Client: The target is the META domain from Porphyromonas crevioricanis.

Target sequence: MNMKKIVSLSLLLLTTILLTTQCGCRKSCDQKIDGNWQVVNMNGEAIEPVHDQLTLNIEAKKKIAGGIGICNRFSCNLDTKEIKEGKIKFGEIVSTKVGCDKISYEFALFSCLEMATNYSLSGDVLVLTGDGPEGKSSITFIRKK

Starting binder: QFFLFRFFSRRFFRYFRELLDDYVRRYGDPRDGFEEILEDLQRRFGDRYSRRMLRRFVRFRLYYA

Predicted complex (target, then binder):
Amino acid sequence: MNMKKIVSLSLLLLTTILLTTQCGCRKSCDQKIDGNWQVVNMNGEAIEPVHDQLTLNIEAKKKIAGGIGICNRFSCNLDTKEIKEGKIKFGEIVSTKVGCDKISYEFALFSCLEMATNYSLSGDVLVLTGDGPEGKSSITFIRKK
Amino acid sequence: QFFLFRFFSRRFFRYFRELLDDYVRRYGDPRDGFEEILEDLQRRFGDRYSRRMLRRFVRFRLYYA
């Protein structure tokens, strides 16, 4: 067996292993981010879950997201081009415009979503992270059933 | 509550309060000056905060808080 053929086959196998590993993980991760999510923490502050408050629905295939803030429903486009690299981008938030007592929590949710650049997913826990002008932002969700 | 201090500096809130008080004193309902207030904030703080973030804040303060 020729030495050049052995080296060429080894390089091809290494390249194939690297590509296969990346593709498999990223496809599975994309589909698992879909669903309904409930905020449990914003920027280090724990949030007691309340039905129909501070929710996020992700439909990655349709490239849309939405949910309920506190008293407003919202929607936005979702950039999923780099979702396999653990990156996610929410577009401009469009919402109904009703006021209520806890409206500052809705502001925080919308701001954390628009600042988000990265996500991590571990079981039923979704974490979005980003950088804001006053420091890093972080928002943690649990999956709704 | 103090959630907003995670998104804007203390200097920003101090400036906004003064800007809003001055507008109300001169013109009345600040909702009629939404774009003027937003443009003032963008001139002063646009290098630090995006226009989208400033717009969301002004809407929040003028219509909901």
């Amino acid at each position: 067996m020729n030495m050049k053929k052995i080296v060429s086959l080894s390089l091809l196998l290494l390249t194939t292993i690297l590509l296969t590993t990346q593709c498999g993980c990223r496809k599975s991760c994309d589909q698992k981010i879909d669903g309904n999510w409930q905020v449990v923490n914003m920027n280090g502050e724990a949030i007691e879950p309340v039905h129909d408050q501070l929710t996020l629905n992700i439909e990655a295939k349709k490239k849309i997201a939405g949910g309920i803030g506190i008293c407003n429903r919202f929607s936005c486009n979702l950039d999923t081009k780099e979702i396999k690299e653990g990156k996610i981008k929410f577009g401009e938030i469009v919402s109904t415009k009703v006021g209520c007592d806890k409206i500052s929590y809705e502001f925080a949710l919308f701001s954390c979503l628009e600042m988000a650049t990265n996500y991590s997913l571990s079981g039923d826990v979704l974490v979005l992270t980003g950088d804001g002008p006053e420091g890093k932002s972080s928002i943690t969700f649990i999956r709704k059933k | 509550q103090f959630f907003l201090f995670r998104f804007f500096s203390r200097r920003f809130f101090r400036y906004f309060r003064e800007l809003l008080d001055d507008y109300v004193r001169r013109y009345g309902d600040p909702r009629d000056g939404f774009e003027e207030i937003l443009e003032d904030l963008q001139r002063r703080f646009g290098d630090r905060y995006s226009r989208r973030m400033l717009r969301r804040f002004v809407r929040f303060r003028l219509y909901y808080a």

Consultant: All structures and outcomes here are computed predictions, untested by experiment.

Client: What do the binder mutations F3Y, D40E and F60M do?

Consultant: They are predicted to be strongly deleterious, so the starting binder remains the template. In it, F3 touches target E45, I47 and Y105, F60 lies against target I103, S104 and F107, and D40 has no lasting contact. The mutant cannot be placed reliably, so the cause is unclear.

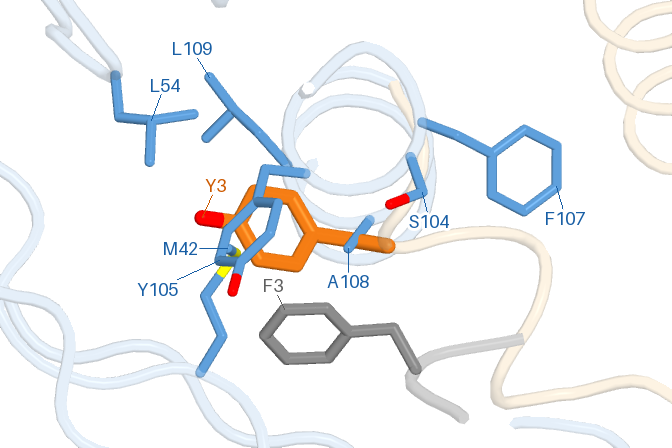
F3Y overlaid on the template's pose near target Y105 and A108, with the old side chain gray, the new orange and target residues blue. Dashes in these pictures mark polar contacts in a single prediction; the text counts only contacts that most of the models share.

Client: What about F5R, Q42E and F60L?

Consultant: The modelled interface improves, and this mutant becomes the template. L60 keeps the contacts with target I103, S104 and F107, suggesting that a smaller hydrophobic side chain suffices. Binder positions 5 and 42 make no stable contact, while R52 gains a salt bridge to target E114. No mutation can be credited alone.

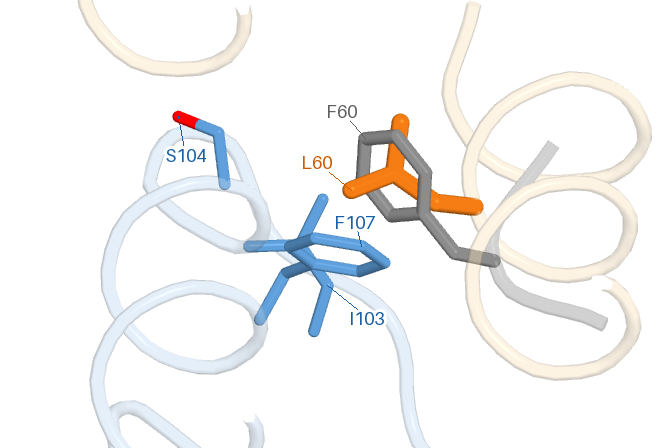
F60L beside target I103, S104 and F107.

Client: And Y49M, M53A and Y64F?

Consultant: These are predicted to be very harmful, leaving no dependable pose. In the template, Y49 hydrogen-bonds to target E134, M53 meets target M115, and Y64 covers target V98, G99 and I103. Losing the Y49 hydroxyl or the bulk of M53 may matter.

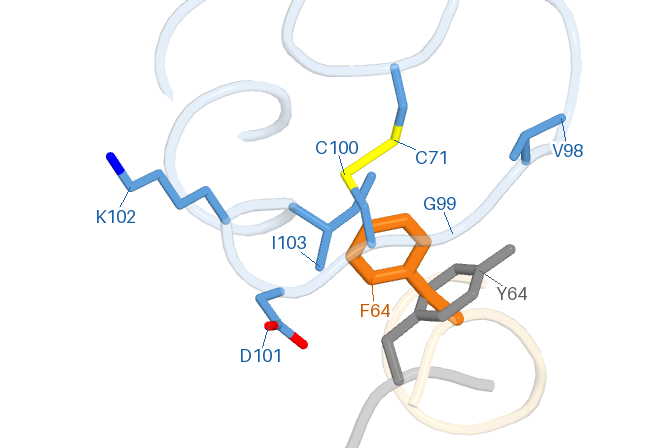
Y64F overlaid on the template's pose near target V98, G99 and I103.

Client: How do Y49D, R56M and Y64S fare?

Consultant: The modelled interface deteriorates sharply, and the binder's placement becomes uncertain. Methionine cannot keep R56's salt bridge to target E114, aspartate at 49 might repel target E134, and serine lacks the ring that Y64 lays against target I103.

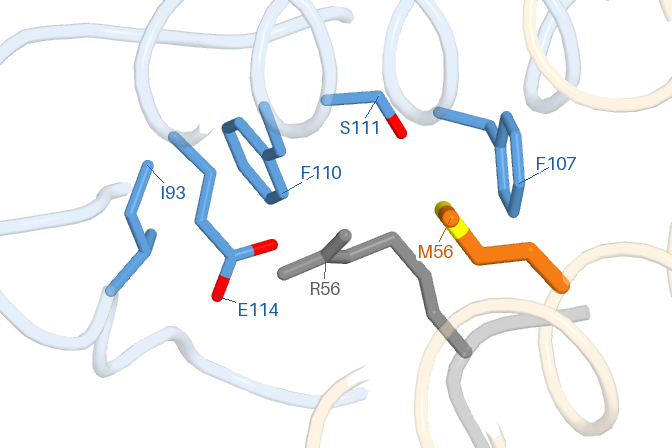
R56M overlaid on the template's pose near target F107, F110 and E114.

Client: What happens with F3L, Y49P and Y64F?

Consultant: They are predicted to be strongly deleterious, with no trustworthy pose. Leucine may underfill F3's site around target M42, I47 and Y105, and proline cannot replace Y49's hydrogen bond to target E134. Binder Y49 and Y64 again change together, so their effects cannot be separated.

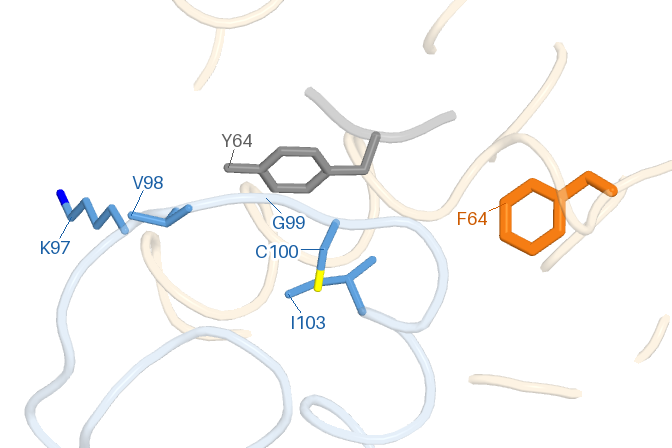
Y64F overlaid on the template's pose beside target V98, G99 and I103.

Client: What about Q1D and R6V?

Consultant: The pair is predicted to be beneficial and joins the template. Binder residue 1 still grazes target S104, while V6 touches target N43 without arginine's hydrogen bond to its backbone. Nearby, binder F2 takes over target M42 and Y105 from binder F3 and gains a backbone hydrogen bond to target S104. That rearrangement may explain the gain.

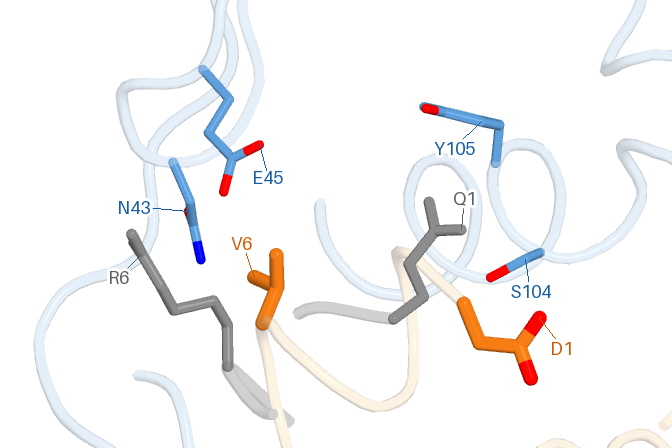
R6V and Q1D with target N43, E45, S104 and Y105.

Client: And R5H with L60W?

Consultant: This mutant is predicted to be very harmful and has no reliable pose. In the template, R5 forms a salt bridge with target E45, and L60 rests on target F107. Mostly uncharged histidine would probably weaken the bridge, and tryptophan may be too bulky.

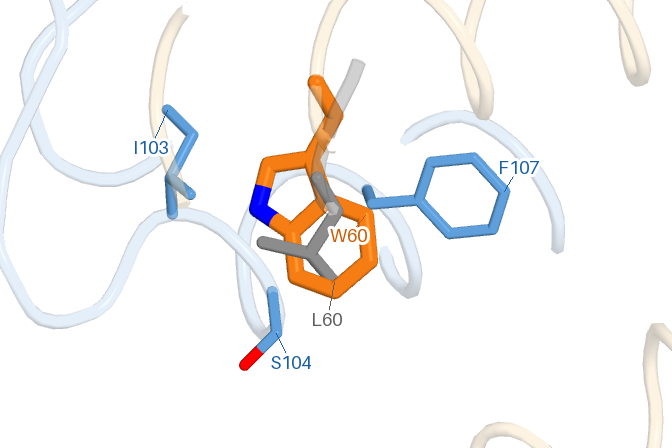
L60W beside target I103, S104 and F107.

Client: What do V6R and R59Y do?

Consultant: The modelled interface deteriorates. R6 still touches target N43, but Y59 leaves target F107 and only brushes target K97. Binder F2 loses target M42, S104 and A108 as binder F3 returns to target M42, apparently undoing the earlier rearrangement.

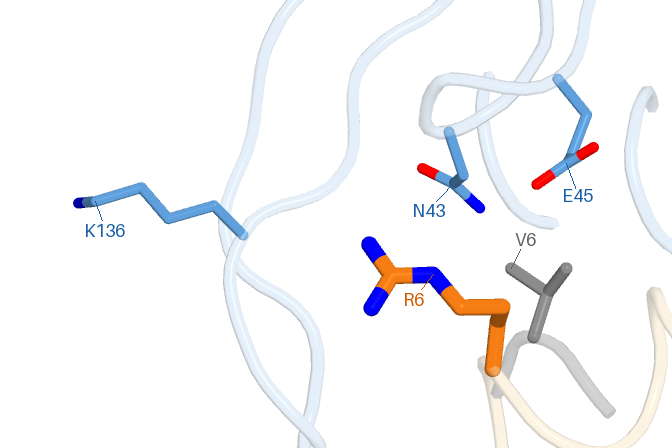
V6R near target N43, E45 and K136.

Client: How about F7M, D21E and R52S?

Consultant: They are predicted to be deleterious. M7 retains F7's contacts with target A108, S111 and M115, and binder position 21 has no stable contact. S52 loses arginine's contact with target E92 and salt bridge to target E114, so its short reach is a plausible cause.

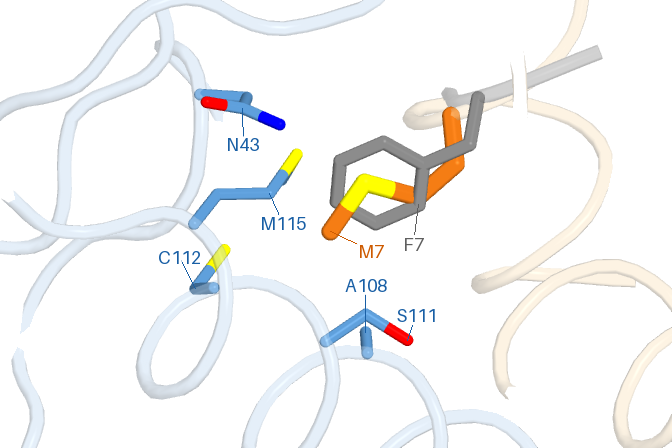
F7M against target A108, S111, C112 and M115.

Client: And F8Y, R52Y and R56H?

Consultant: The modelled interface deteriorates severely, with no credible placement. Binder F8 only skims target E134, but both arginines form salt bridges with target E114. Removing both positive charges beside that acidic residue may be too costly.

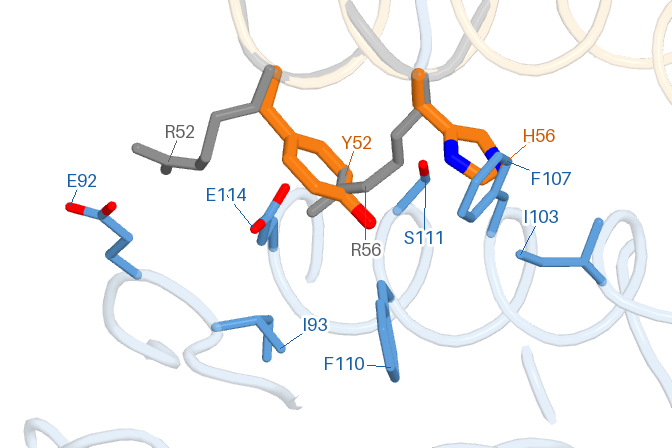
R52Y and R56H overlaid on the template's pose near target E92, F107 and E114.

Client: What comes of V6R, R48I and R59E?

Consultant: They are predicted to be very harmful. Isoleucine removes R48's salt bridge to target E134, and with arginine at 6, binder F2 again loses target M42 and S104. A new salt bridge from E59 to target K97 apparently cannot compensate.

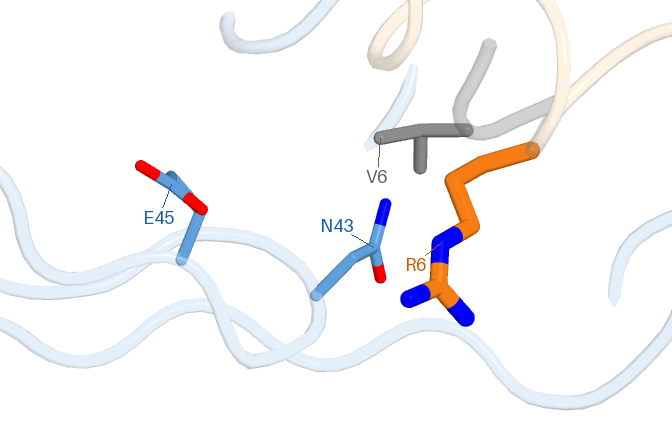
V6R beside target N43 and E45.

Client: What about F2Y, R5K and R59L?

Consultant: The set is predicted to be strongly deleterious. Y2 gains a hydrogen bond to the backbone of target M42 but loses target I47, K5 drops the salt bridge to target E45, and L59 stays on target F107. Binder Y49 also loses target P133 and E134, a change the local contacts do not explain.

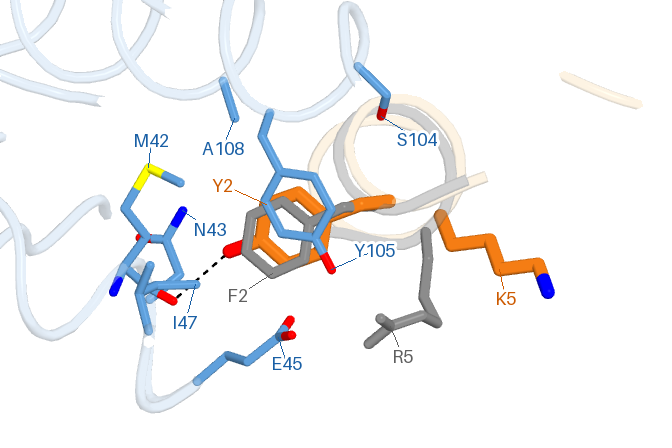
F2Y and R5K among target M42, E45, I47 and Y105.

Client: And F3Q, R52H and Y64W?

Consultant: The modelled interface deteriorates greatly, leaving the pose unresolved. Polar glutamine may suit target F107 and A108 less well than F3 does. Histidine probably forfeits R52's salt bridge to target E114, and tryptophan could crowd Y64's site at target G99 and I103.

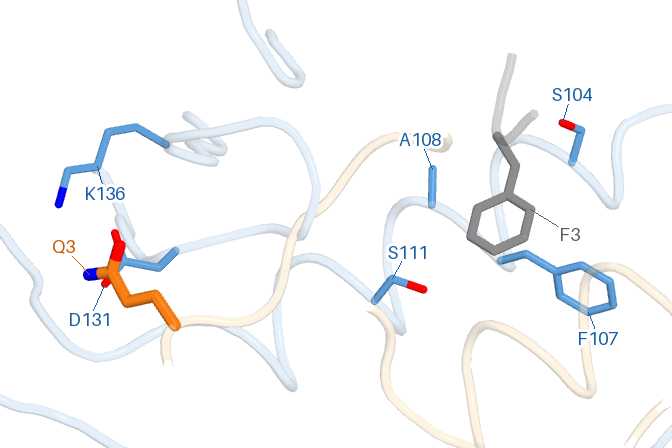
F3Q overlaid on the template's pose near target S104, F107 and A108.

Client: How do F2W and F7L fare?

Consultant: They are predicted to be very harmful, and no convincing pose emerges. In the template, F2 nestles among target M42, I47 and Y105, while F7 covers target A108, S111 and M115. Both replacements are hydrophobic, which suggests that shape matters too.

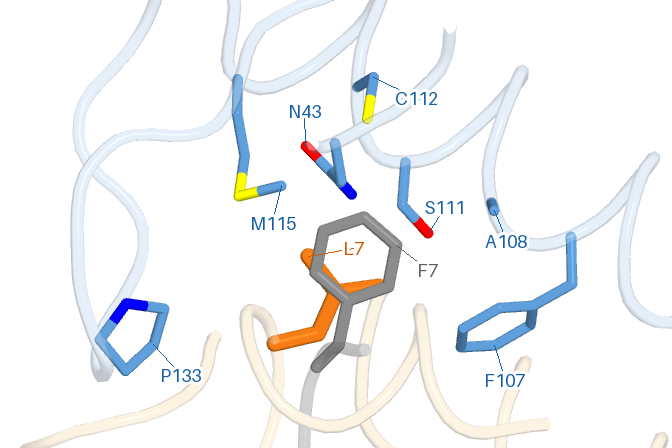
F7L near target A108, S111 and M115.

Client: What happens with D22E, R52N and R59E?

Consultant: They are predicted to be helpful, and this mutant becomes the template. N52 trades arginine's salt bridge for hydrogen bonds to target E92 and E114, so a positive charge seems unnecessary there. E59 only grazes target F107, where arginine made fuller contact, and binder position 22 has no lasting contact. N52 is a plausible contributor, though its effect is not isolated.

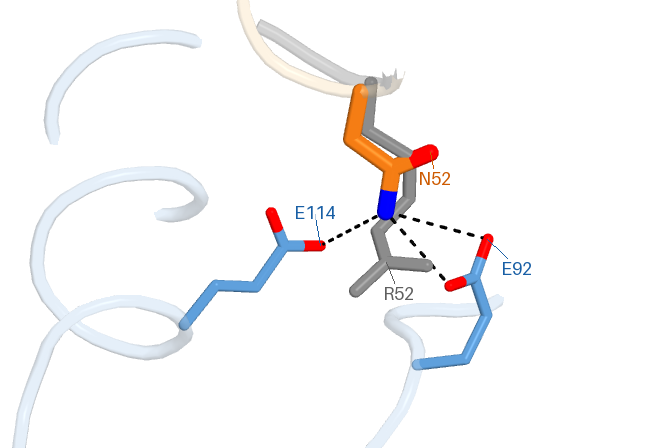
R52N with target E92 and E114.

Client: And V6R, F34A and N52R?

Consultant: The modelled interface deteriorates sharply. R52 replaces asparagine's hydrogen bonds with a salt bridge to target E92. R6 regains its bond to the backbone of target N43, but binder F2 loses target M42, I47 and S104. Binder F34 has no stable target contact, although alanine there could weaken the fold.

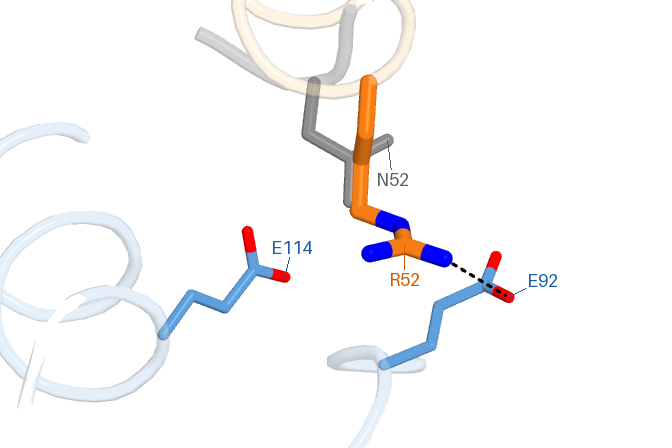
N52R with target E92 and E114.

Client: What about F7M, N52S and E59M?

Consultant: They are predicted to be strongly deleterious. M7 keeps target A108 and M115 but loses target S111, and binder residue 59 still only brushes target F107. S52 loses the hydrogen bonds to target E92 and E114, again suggesting that serine is too short.

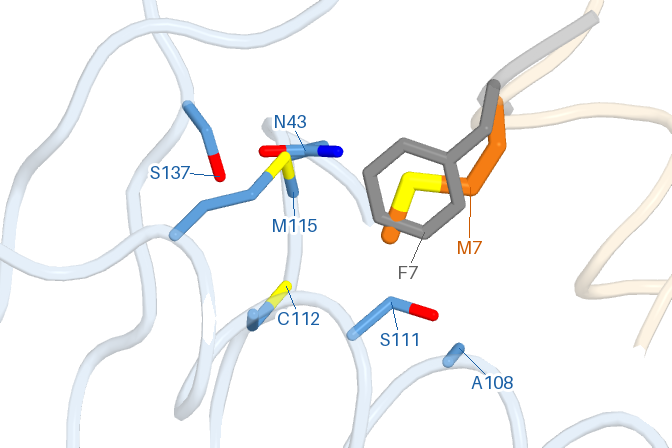
F7M near target A108, S111 and M115.

Client: Which design is best overall?

Consultant: The template carrying Q1D, F5R, R6V, D22E, Q42E, R52N, R59E and F60L is predicted to be far better than the start, with a confidently modelled interface.

Its sequence is: DFFLRVFFSRRFFRYFRELLDEYVRRYGDPRDGFEEILEDLERRFGDRYSRNMLRRFVELRLYYA

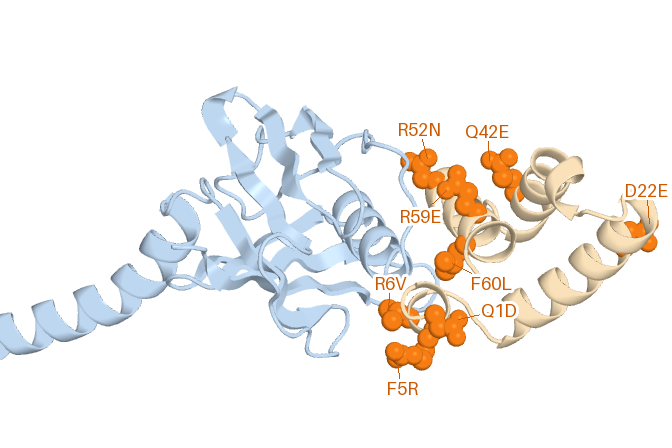
The final complex, with the target pale blue, the binder pale orange and side chains that differ from the start as orange spheres.

Client: What does this target want from a binder?

Consultant: The predictions favor a hydrophobic center: binder F2 against target M42, I47 and Y105, binder F3 and L60 on target F107, binder F7 and M53 on target M115, and binder Y64 beside target I103. Around it, they favor polar partners for the target's glutamates: binder R5 for target E45, binder R48 and Y49 for target E134, binder R56 for target E114, and binder N52 for target E92 and E114.

They also favor valine at binder position 6, since every mutant restoring arginine fares worse and loses contacts at binder F2. They discourage serine at binder position 52, tryptophan at 2, 60 or 64, and removing the partners of target E134. Because the mutations come in groups, each single-position preference remains an inference.